The starting design is a nanobody of 125 residues, modelled against a DNA-mimic protein (a mimic of double-stranded DNA) from Marinobacteraceae. Every structure and every verdict on binding here is a computational prediction, untested by experiment.

Target sequence: MQVRFTAKPEHQEAWKTILNGLCEDFESGMAFQDRMLEHFGEEVDACLEELLESWGTEVFYVETWEQEGNRFLFEIPATSDWEDLVEDLKKLFLLCPVSDLVIEFIPDGDE

Starting nanobody: QVQLQESGGGLVQAGGSLRLSCAASGGTFILSLVGWFRQAPGKEREFVAASDLTSGSTYYADSVRGRFTISRDNAKNTVYLEMNSLKPEDTAVYYCAANAYLPGRGGSRIFELFWGQGTQVTVSS

Predicted complex (target, then binder):
Amino acid sequence: MQVRFTAKPEHQEAWKTILNGLCEDFESGMAFQDRMLEHFGEEVDACLEELLESWGTEVFYVETWEQEGNRFLFEIPATSDWEDLVEDLKKLFLLCPVSDLVIEFIPDGDE
Amino acid sequence: QVQLQESGGGLVQAGGSLRLSCAASGGTFILSLVGWFRQAPGKEREFVAASDLTSGSTYYADSVRGRFTISRDNAKNTVYLEMNSLKPEDTAVYYCAANAYLPGRGGSRIFELFWGQGTQVTVSS
Repeated sequence: MQVRFTAKPEHQEAWKTILNGLCEDFESGMAFQDRMLEHFGEEVDACLEELLESWGTEVFYVETWEQEGNRFLFEIPATSDWEDLVEDLKKLFLLCPVSDLVIEFIPDGDE
Repeated sequence: QVQLQESGGGLVQAGGSLRLSCAASGGTFILSLVGWFRQAPGKEREFVAASDLTSGSTYYADSVRGRFTISRDNAKNTVYLEMNSLKPEDTAVYYCAANAYLPGRGGSRIFELFWGQGTQVTVSS
């Protein structure tokens, strides 16, 4: 699953820190959640708490990420449950202060 | 291309009411979640209300709970924000945002966030 979005200039370092933490060593959900709370507030934190409880921390494992200008791109390992995951993530993505969010699913199967 | 168009903003006296509309159009899409946000000059954008079009759930910020009501017209791809008991602190540009599913190229599936251009709401004392 590929995720792409544009972040405000003032959030660039926050997003780099978050993505590096998810990529280098799989962090505990608590450490990731604390970073999201610090930068994005309590509504995002509460939403993320529910997600971590339902899906566990390994759903946020980032294989690689890159940045061009203000735009971030990263990949999460795809599974057959990605539609259900996106349905649970959609509130988080609405509350995060990002623009031009695109999540692209690569079908698993014959195609 | 999916476009979101807000309407219904304007000038109103404190204690008054307004109804905002967010209409989605353009291309092939399925709306999943629609939300309202607002931004006053010199402040950060804040969440107001959202409607989960899949589950039917609604969400409100504490500052507007009991005064604002979000609703939808499924046949028109339109979401409404009814704002009652308006206060001067409700003065802001109100933005509609929506998450939608779209067909991608090569058989991929796309989930995308769209923003409207905003509509001004001014509440005078």

Residues are numbered consecutively along each chain, without an antibody numbering scheme. The nanobody covers a target helix and the strand beside it. On the helix, its Ser32 (CDR1), Thr54 (CDR2) and Tyr101 (CDR3) hydrogen-bond to target Glu87, while its Asp52 forms a salt bridge with target Lys90. Binder Leu33 and the framework residues Phe37 and Phe47 cover the stretch from target Lys90 to Leu95. CDR3 runs along the strand, where binder Arg109, Phe111 and Leu113 pair backbone to backbone with target Phe105, Ile103 and Leu101, respectively. Each mutant alters the working design, the best nanobody found up to that point.

The first mutant, p.Asp52Asn, is predicted to impair binding severely. In the working design, this CDR2 aspartate pairs with target Lys90 but also lies near the like-charged Glu87. Asparagine removes both the attraction and the repulsion, and the mutant has no reliable docked position, suggesting that the salt bridge is worth more than the repulsion costs.

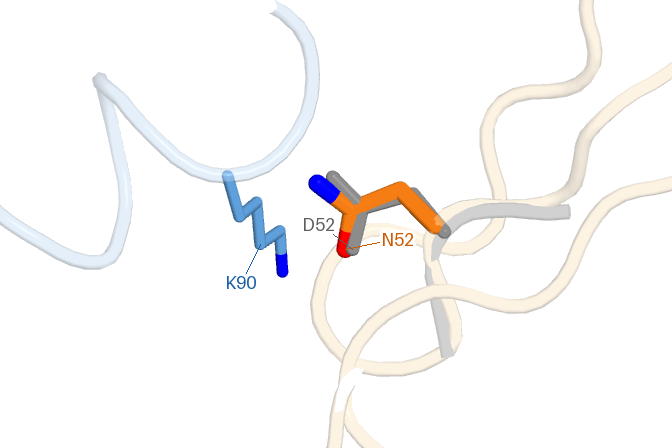
Substitution p.Asp52Asn near target Lys90, overlaid on the earlier pose, with the old side chain gray, the new one orange and target residues blue. In every panel, a dashed line is a polar contact in that particular model; the text follows the consensus of the predictions, so the two can differ.

Together, p.Ser108Arg and p.Phe111Leu rank higher. Arg108 trades the serine's hydrogen bond with target Glu104 for packing against target Pro107. Leu111 keeps the phenylalanine's contacts with target Val86, Lys90 and Ile103, including the backbone pairing, so a smaller hydrophobic side chain appears sufficient. Binder Asn99 gains packing on target Lys90, while Arg109 loses its links to target Glu83 and Phe105. Neither substitution can be credited separately, and both enter the working design.

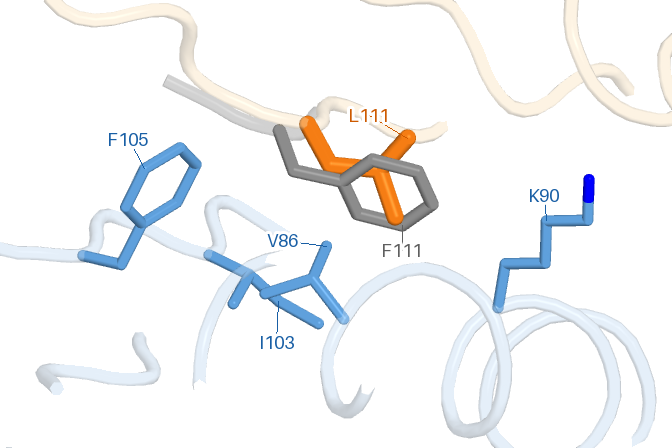
Substitution p.Phe111Leu among target Val86, Lys90, Ile103 and Phe105.

Combining p.Tyr101Asp with p.Leu111Phe gives a much poorer predicted binder, with no dependable pose. Binder Tyr101 normally rests on target Val86 and Glu87 and hydrogen-bonds to the latter. Aspartate would remove the ring and bring negative charge toward that glutamate. Since the starting design accommodates Phe111, position 101 is the likelier culprit.

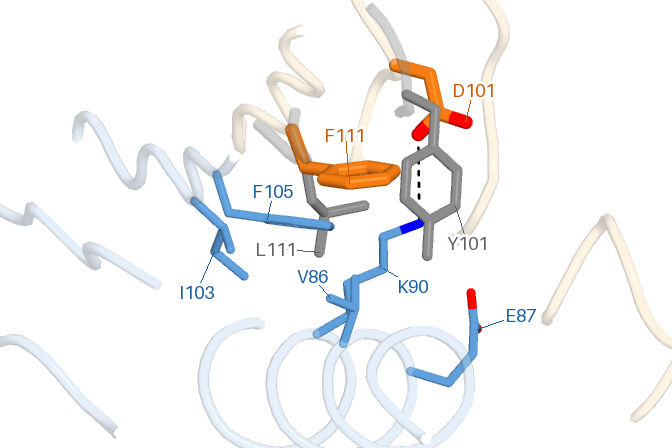
Substitutions p.Leu111Phe and p.Tyr101Asp with target Val86, Glu87, Lys90 and Ile103.

The pair p.Leu33Glu and p.Leu111Tyr is predicted to be very damaging. The model cannot place this mutant confidently. Both leucines occupy largely nonpolar surroundings, Leu33 against target Leu94 and the stems of Lys90 and Lys91, and Leu111 against target Val86, Lys90 and Ile103. Burying a carboxylate or a hydroxyl there could be costly.

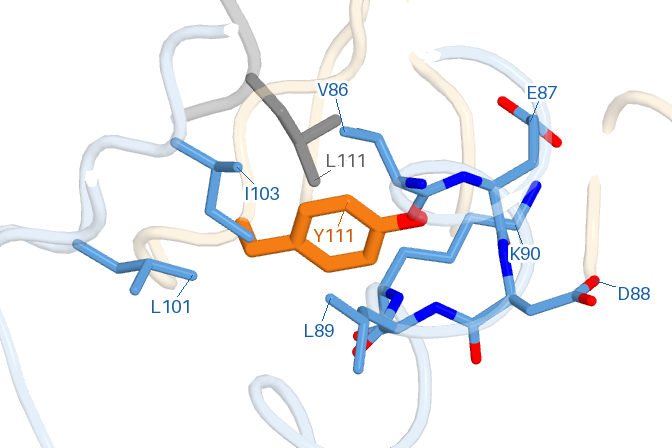
Substitution p.Leu111Tyr overlaid on the earlier pose, near target Val86, Lys90 and Ile103.

With p.Tyr101Ala and p.Arg108Lys, the nanobody ranks far lower and its placement becomes uncertain. Lysine preserves the charge of the arginine that lies on target Pro107, whereas alanine gives up the tyrosine's packing and its hydrogen bond to target Glu87. The lost tyrosine seems the larger change, though it is not tested alone.

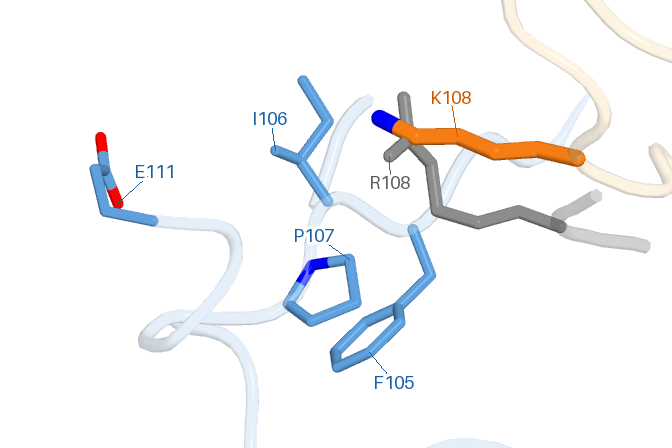
Substitution p.Arg108Lys beside target Phe105, Ile106 and Pro107.

The mutant carrying p.Leu33Arg and p.Tyr59Val is predicted to bind far more weakly. No convincing complex emerges. Arginine would bring positive charge up against target Lys90 and Lys91, and valine may be too short to reach Lys91 as the CDR2 tyrosine does. Either could contribute.

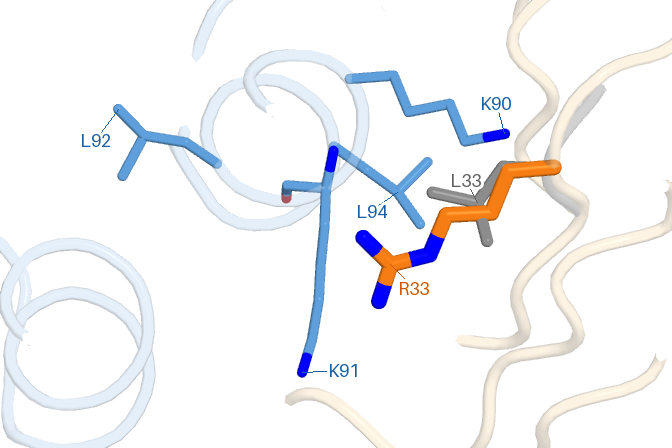
Substitution p.Leu33Arg overlaid on the earlier pose, facing target Lys90, Lys91 and Leu94.

Introducing p.Ser32Ala and p.Leu113Val is predicted to be very harmful, leaving the binding mode unresolved. Alanine lacks the hydroxyl of binder Ser32, which hydrogen-bonds to target Glu87 and Lys90. Valine could still pair with the backbone of target Leu101 but offers less reach for side-chain packing. These changes affect opposite sides of the interface, and their effects cannot be separated.

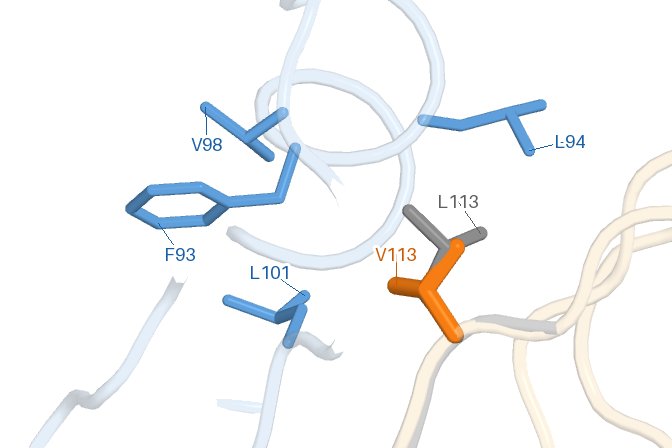
Substitution p.Leu113Val overlaid on the earlier pose, near target Phe93, Leu94, Val98 and Leu101.

On its own, p.Leu33Ile ranks far lower, again without a trustworthy pose. Isoleucine matches leucine in size and hydrophobicity but branches closer to the backbone. The fit against target Lys90, Lys91 and Leu94 therefore seems to depend on shape as well as nonpolar character.

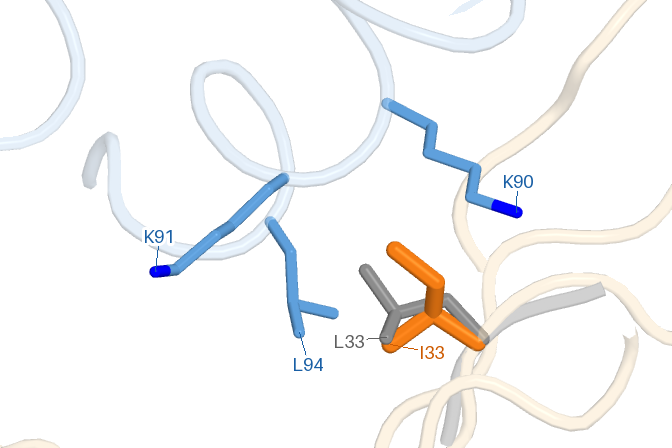
Substitution p.Leu33Ile overlaid on the earlier pose, with target Lys90, Lys91 and Leu94.

Tried in the present working design, p.Asp52Asn is once more predicted to impair binding severely. The neutral amide cannot reproduce the salt bridge to target Lys90, and the model finds no settled orientation. The CDR3 substitutions evidently do not compensate for the missing charge.

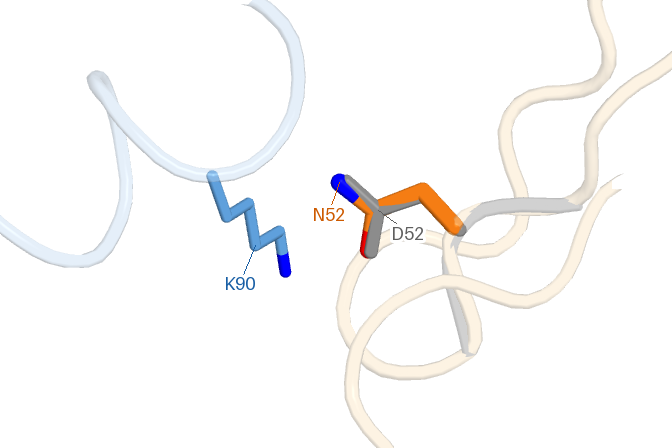
Substitution p.Asp52Asn overlaid on the earlier pose, beside target Lys90.

Pairing p.Leu33Arg with p.Gly35Ala yields a far poorer predicted binder that cannot be positioned with confidence. Arginine again replaces the leucine next to the target's lysines, and alanine adds a methyl where binder Gly35 just grazes target Leu94. Given the sensitivity of position 33, this says little about alanine itself.

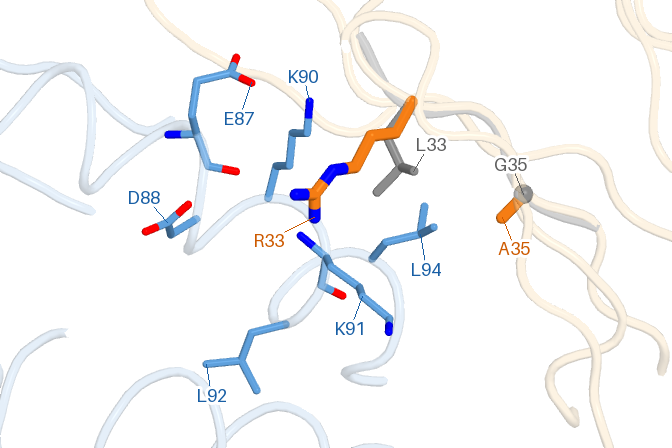
Substitutions p.Leu33Arg and p.Gly35Ala overlaid on the earlier pose, near target Lys90, Lys91 and Leu94.

The single substitution p.Gly107Asn is predicted to be highly damaging in this working design. The CDR3 glycine has no consistent contact with the target, and the mutant has no reliable pose, so contacts do not explain the result. An effect on loop conformation is possible.

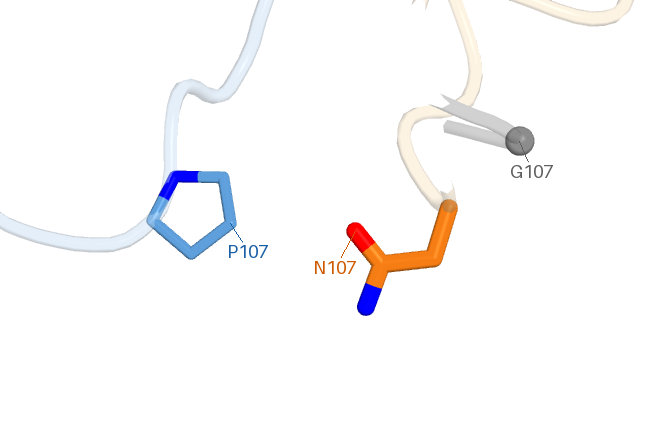
Substitution p.Gly107Asn near target Pro107.

Next, p.Gly35Tyr ranks far lower. Binder Gly35 lies at the edge of contact with target Leu94, and a large ring there would plausibly crowd the helix or neighbouring binder side chains. No credible docking is obtained to confirm this.

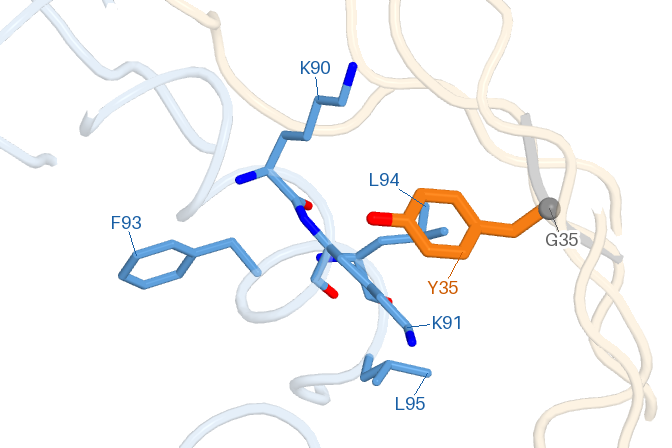
Substitution p.Gly35Tyr overlaid on the earlier pose, facing target Lys90, Phe93, Leu94 and Leu95.

The combination of p.Leu33Ala and p.Leu111Phe is predicted to weaken binding greatly, and the pose is again uncertain. Alanine would leave a gap against target Lys90, Lys91 and Leu94. That is the more probable cause, because phenylalanine at binder position 111 fits against target Val86 and Ile103 in the starting design.

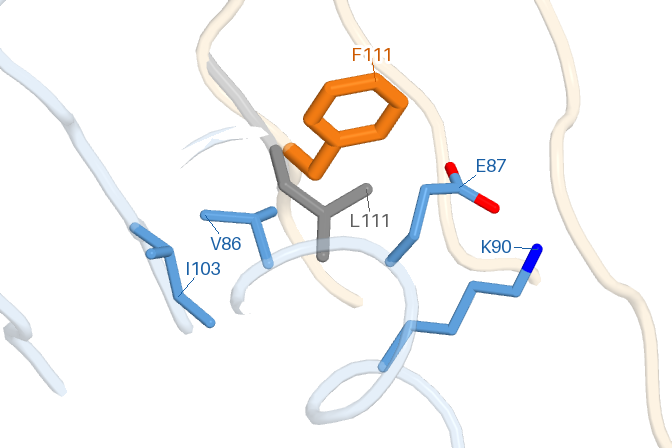
Substitution p.Leu111Phe overlaid on the earlier pose, with target Val86, Glu87, Lys90 and Ile103.

Made together, p.Tyr59Met and p.Gly107Asn are predicted to improve binding. Met59 only brushes target Lys91 and Leu95, where tyrosine packed on Lys91, and Asn107 lightly meets target Ile106 and Pro107. The clearer changes lie elsewhere in CDR3: Tyr101 gains packing on target Phe105, Arg108 moves from target Pro107 to Glu104, and Arg109 recovers its salt bridge with target Glu83. Binder Asn99 loses its packing on target Lys90. Because p.Gly107Asn alone ranks far lower, the methionine appears to change how it is accommodated, though the contacts do not show how. Both substitutions are carried forward.

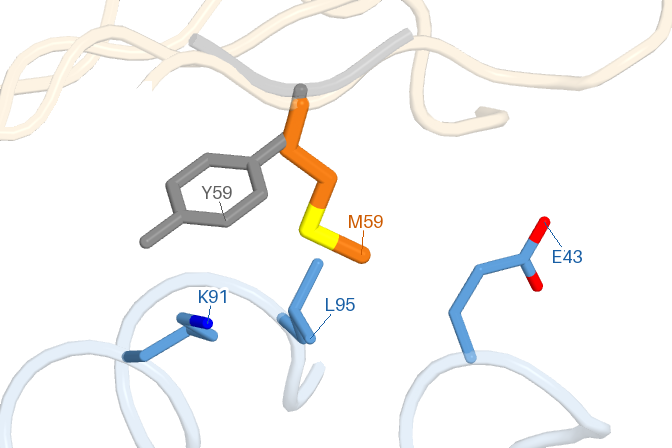
Substitution p.Tyr59Met with target Glu43, Lys91 and Leu95.

The mutant with p.Leu111Met and p.Leu113Tyr ranks much lower. Met111 retains the leucine's contacts with target Val86, Lys90 and Ile103. Tyr113 keeps the pairing with target Leu101, adds packing on target Leu94 and Val98, and hydrogen-bonds to the backbone of Leu94. Nothing in these contacts accounts for the drop, a reminder that touching more of the target need not improve a design.

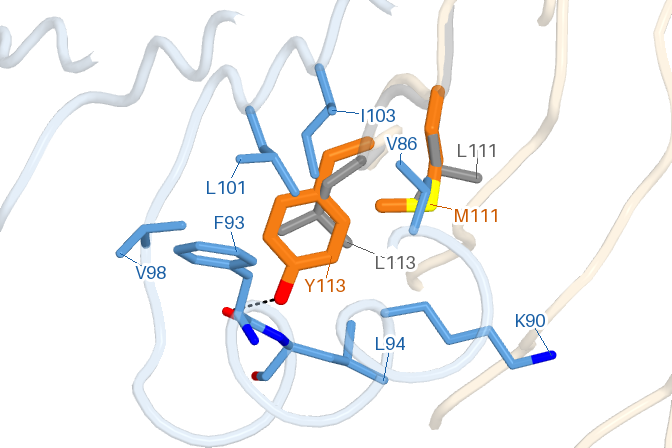
Substitutions p.Leu111Met and p.Leu113Tyr among target Val86, Lys90, Leu94, Val98, Leu101 and Ile103.

By itself, p.Asn99Phe is predicted to be advantageous. The CDR3 asparagine hydrogen-bonds to the backbone of target Lys90, whereas the phenylalanine packs against target Lys90, Phe93, Leu94 and Leu101. Covering this hydrophobic patch between helix and strand appears to outweigh the lost hydrogen bond, even though binder Tyr101 and Leu111 both lose their packing on target Val86. Phe99 joins the working design.

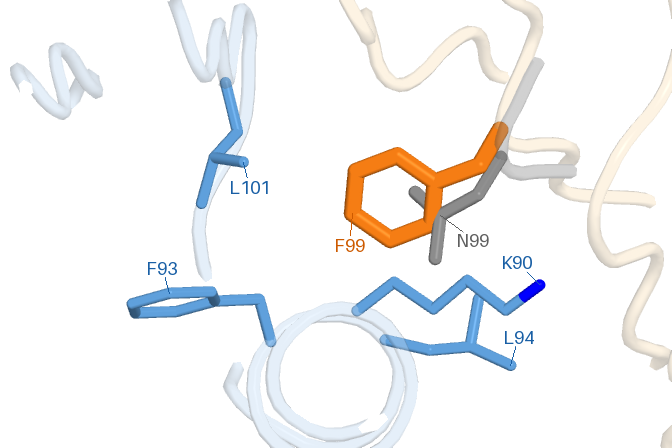
Substitution p.Asn99Phe with target Lys90, Phe93, Leu94 and Leu101.

The substitution p.Ile110Trp is predicted to be tolerated, with essentially no change in rank. Isoleucine only skims the target strand from Val102 to Glu104, while tryptophan rests firmly on Val102 and Glu104. Binder Ser32 meanwhile loses its hydrogen bond to target Glu87, which may offset that gain. The working design keeps Ile110.

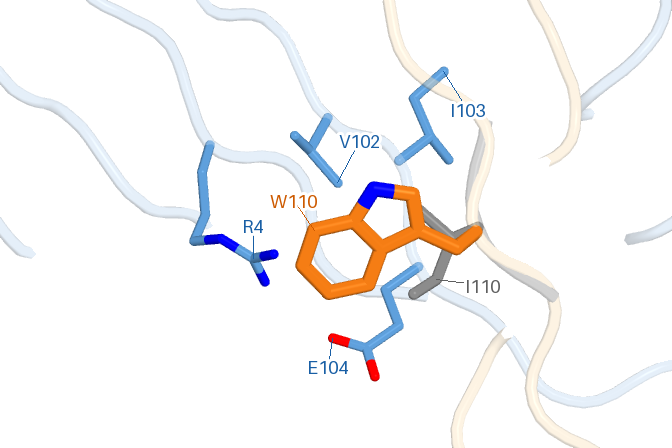
Substitution p.Ile110Trp with target Arg4, Val102, Ile103 and Glu104.

Changing CDR2 with p.Asp52Tyr and p.Thr54Ile produces a far poorer predicted binder. By now, binder Asp52 forms salt bridges with target Lys90 and Lys91, and Thr54 hydrogen-bonds to target Glu87. Their replacements make only glancing contact. Binder Ser32 also loses hydrogen bonds to target Glu87 and the Lys90 main-chain region of contact, and Leu33 comes away from target Lys91. Added packing by Ile110 on target Glu104 apparently cannot make up for this disrupted polar network.

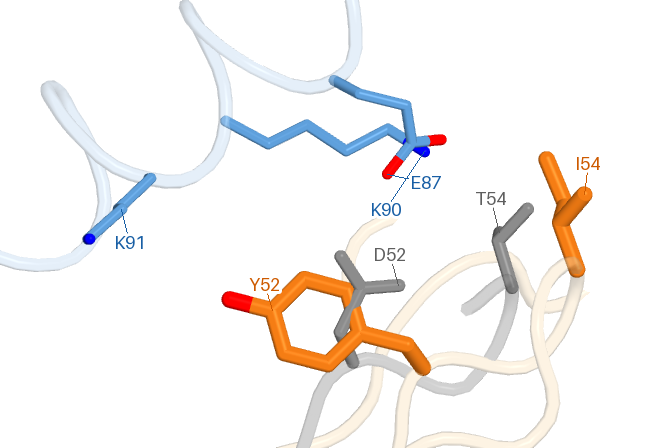
Substitutions p.Asp52Tyr and p.Thr54Ile with target Glu87, Lys90 and Lys91.

The mutant p.Thr54Ser is predicted to be harmless, ranking about level with the working design. Serine keeps the hydrogen bond to target Glu87 and gives up the threonine's packing on it, suggesting that the hydroxyl matters more than the methyl. Thr54 stays.

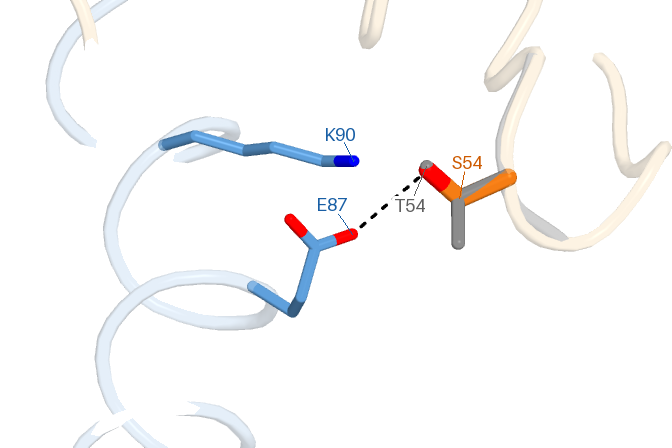
Substitution p.Thr54Ser beside target Glu87 and Lys90.

The best design overall carries p.Tyr59Met, p.Asn99Phe, p.Gly107Asn, p.Ser108Arg and p.Phe111Leu. It ranks far higher than the starting nanobody, and its interface is predicted with confidence.

Final nanobody: QVQLQESGGGLVQAGGSLRLSCAASGGTFILSLVGWFRQAPGKEREFVAASDLTSGSTMYADSVRGRFTISRDNAKNTVYLEMNSLKPEDTAVYYCAAFAYLPGRGNRRILELFWGQGTQVTVSS

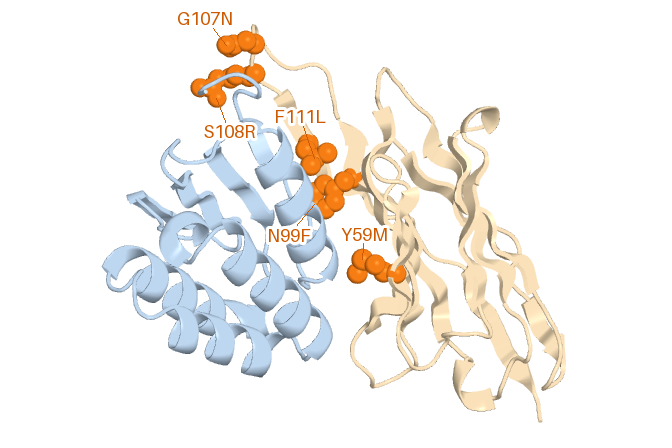
The whole final complex, with the target pale blue, the binder pale orange and side chains that differ from the start shown as orange spheres.

Against this target, the predictions favor polar partners for the charged part of the helix and well-fitted hydrophobic side chains beside it. Target Lys90 and Lys91 are best met by a negative charge, supplied by binder Asp52. Target Glu87 takes hydrogen bonds from Ser32, Tyr101 and either threonine or serine at binder position 54. The patch around target Phe93, Leu94 and Leu101 favors leucine at binder position 33 and the aromatic Phe99, with framework Phe37 and Phe47 covering target Leu94 and Leu95.

Along the strand, the favored arrangement keeps the backbone pairing of binder Arg109, Leu111 and Leu113, with Arg108 and Arg109 forming salt bridges to target Glu104 and Glu83. Binder position 110 accepts extra bulk without a predicted benefit. The predictions argue against neutralizing Asp52, reshaping Leu33, placing a large ring at position 35, or introducing Asn107 without Met59. They also counsel caution in replacing Ser32, Tyr101 or Leu113, although each is tested only alongside another substitution.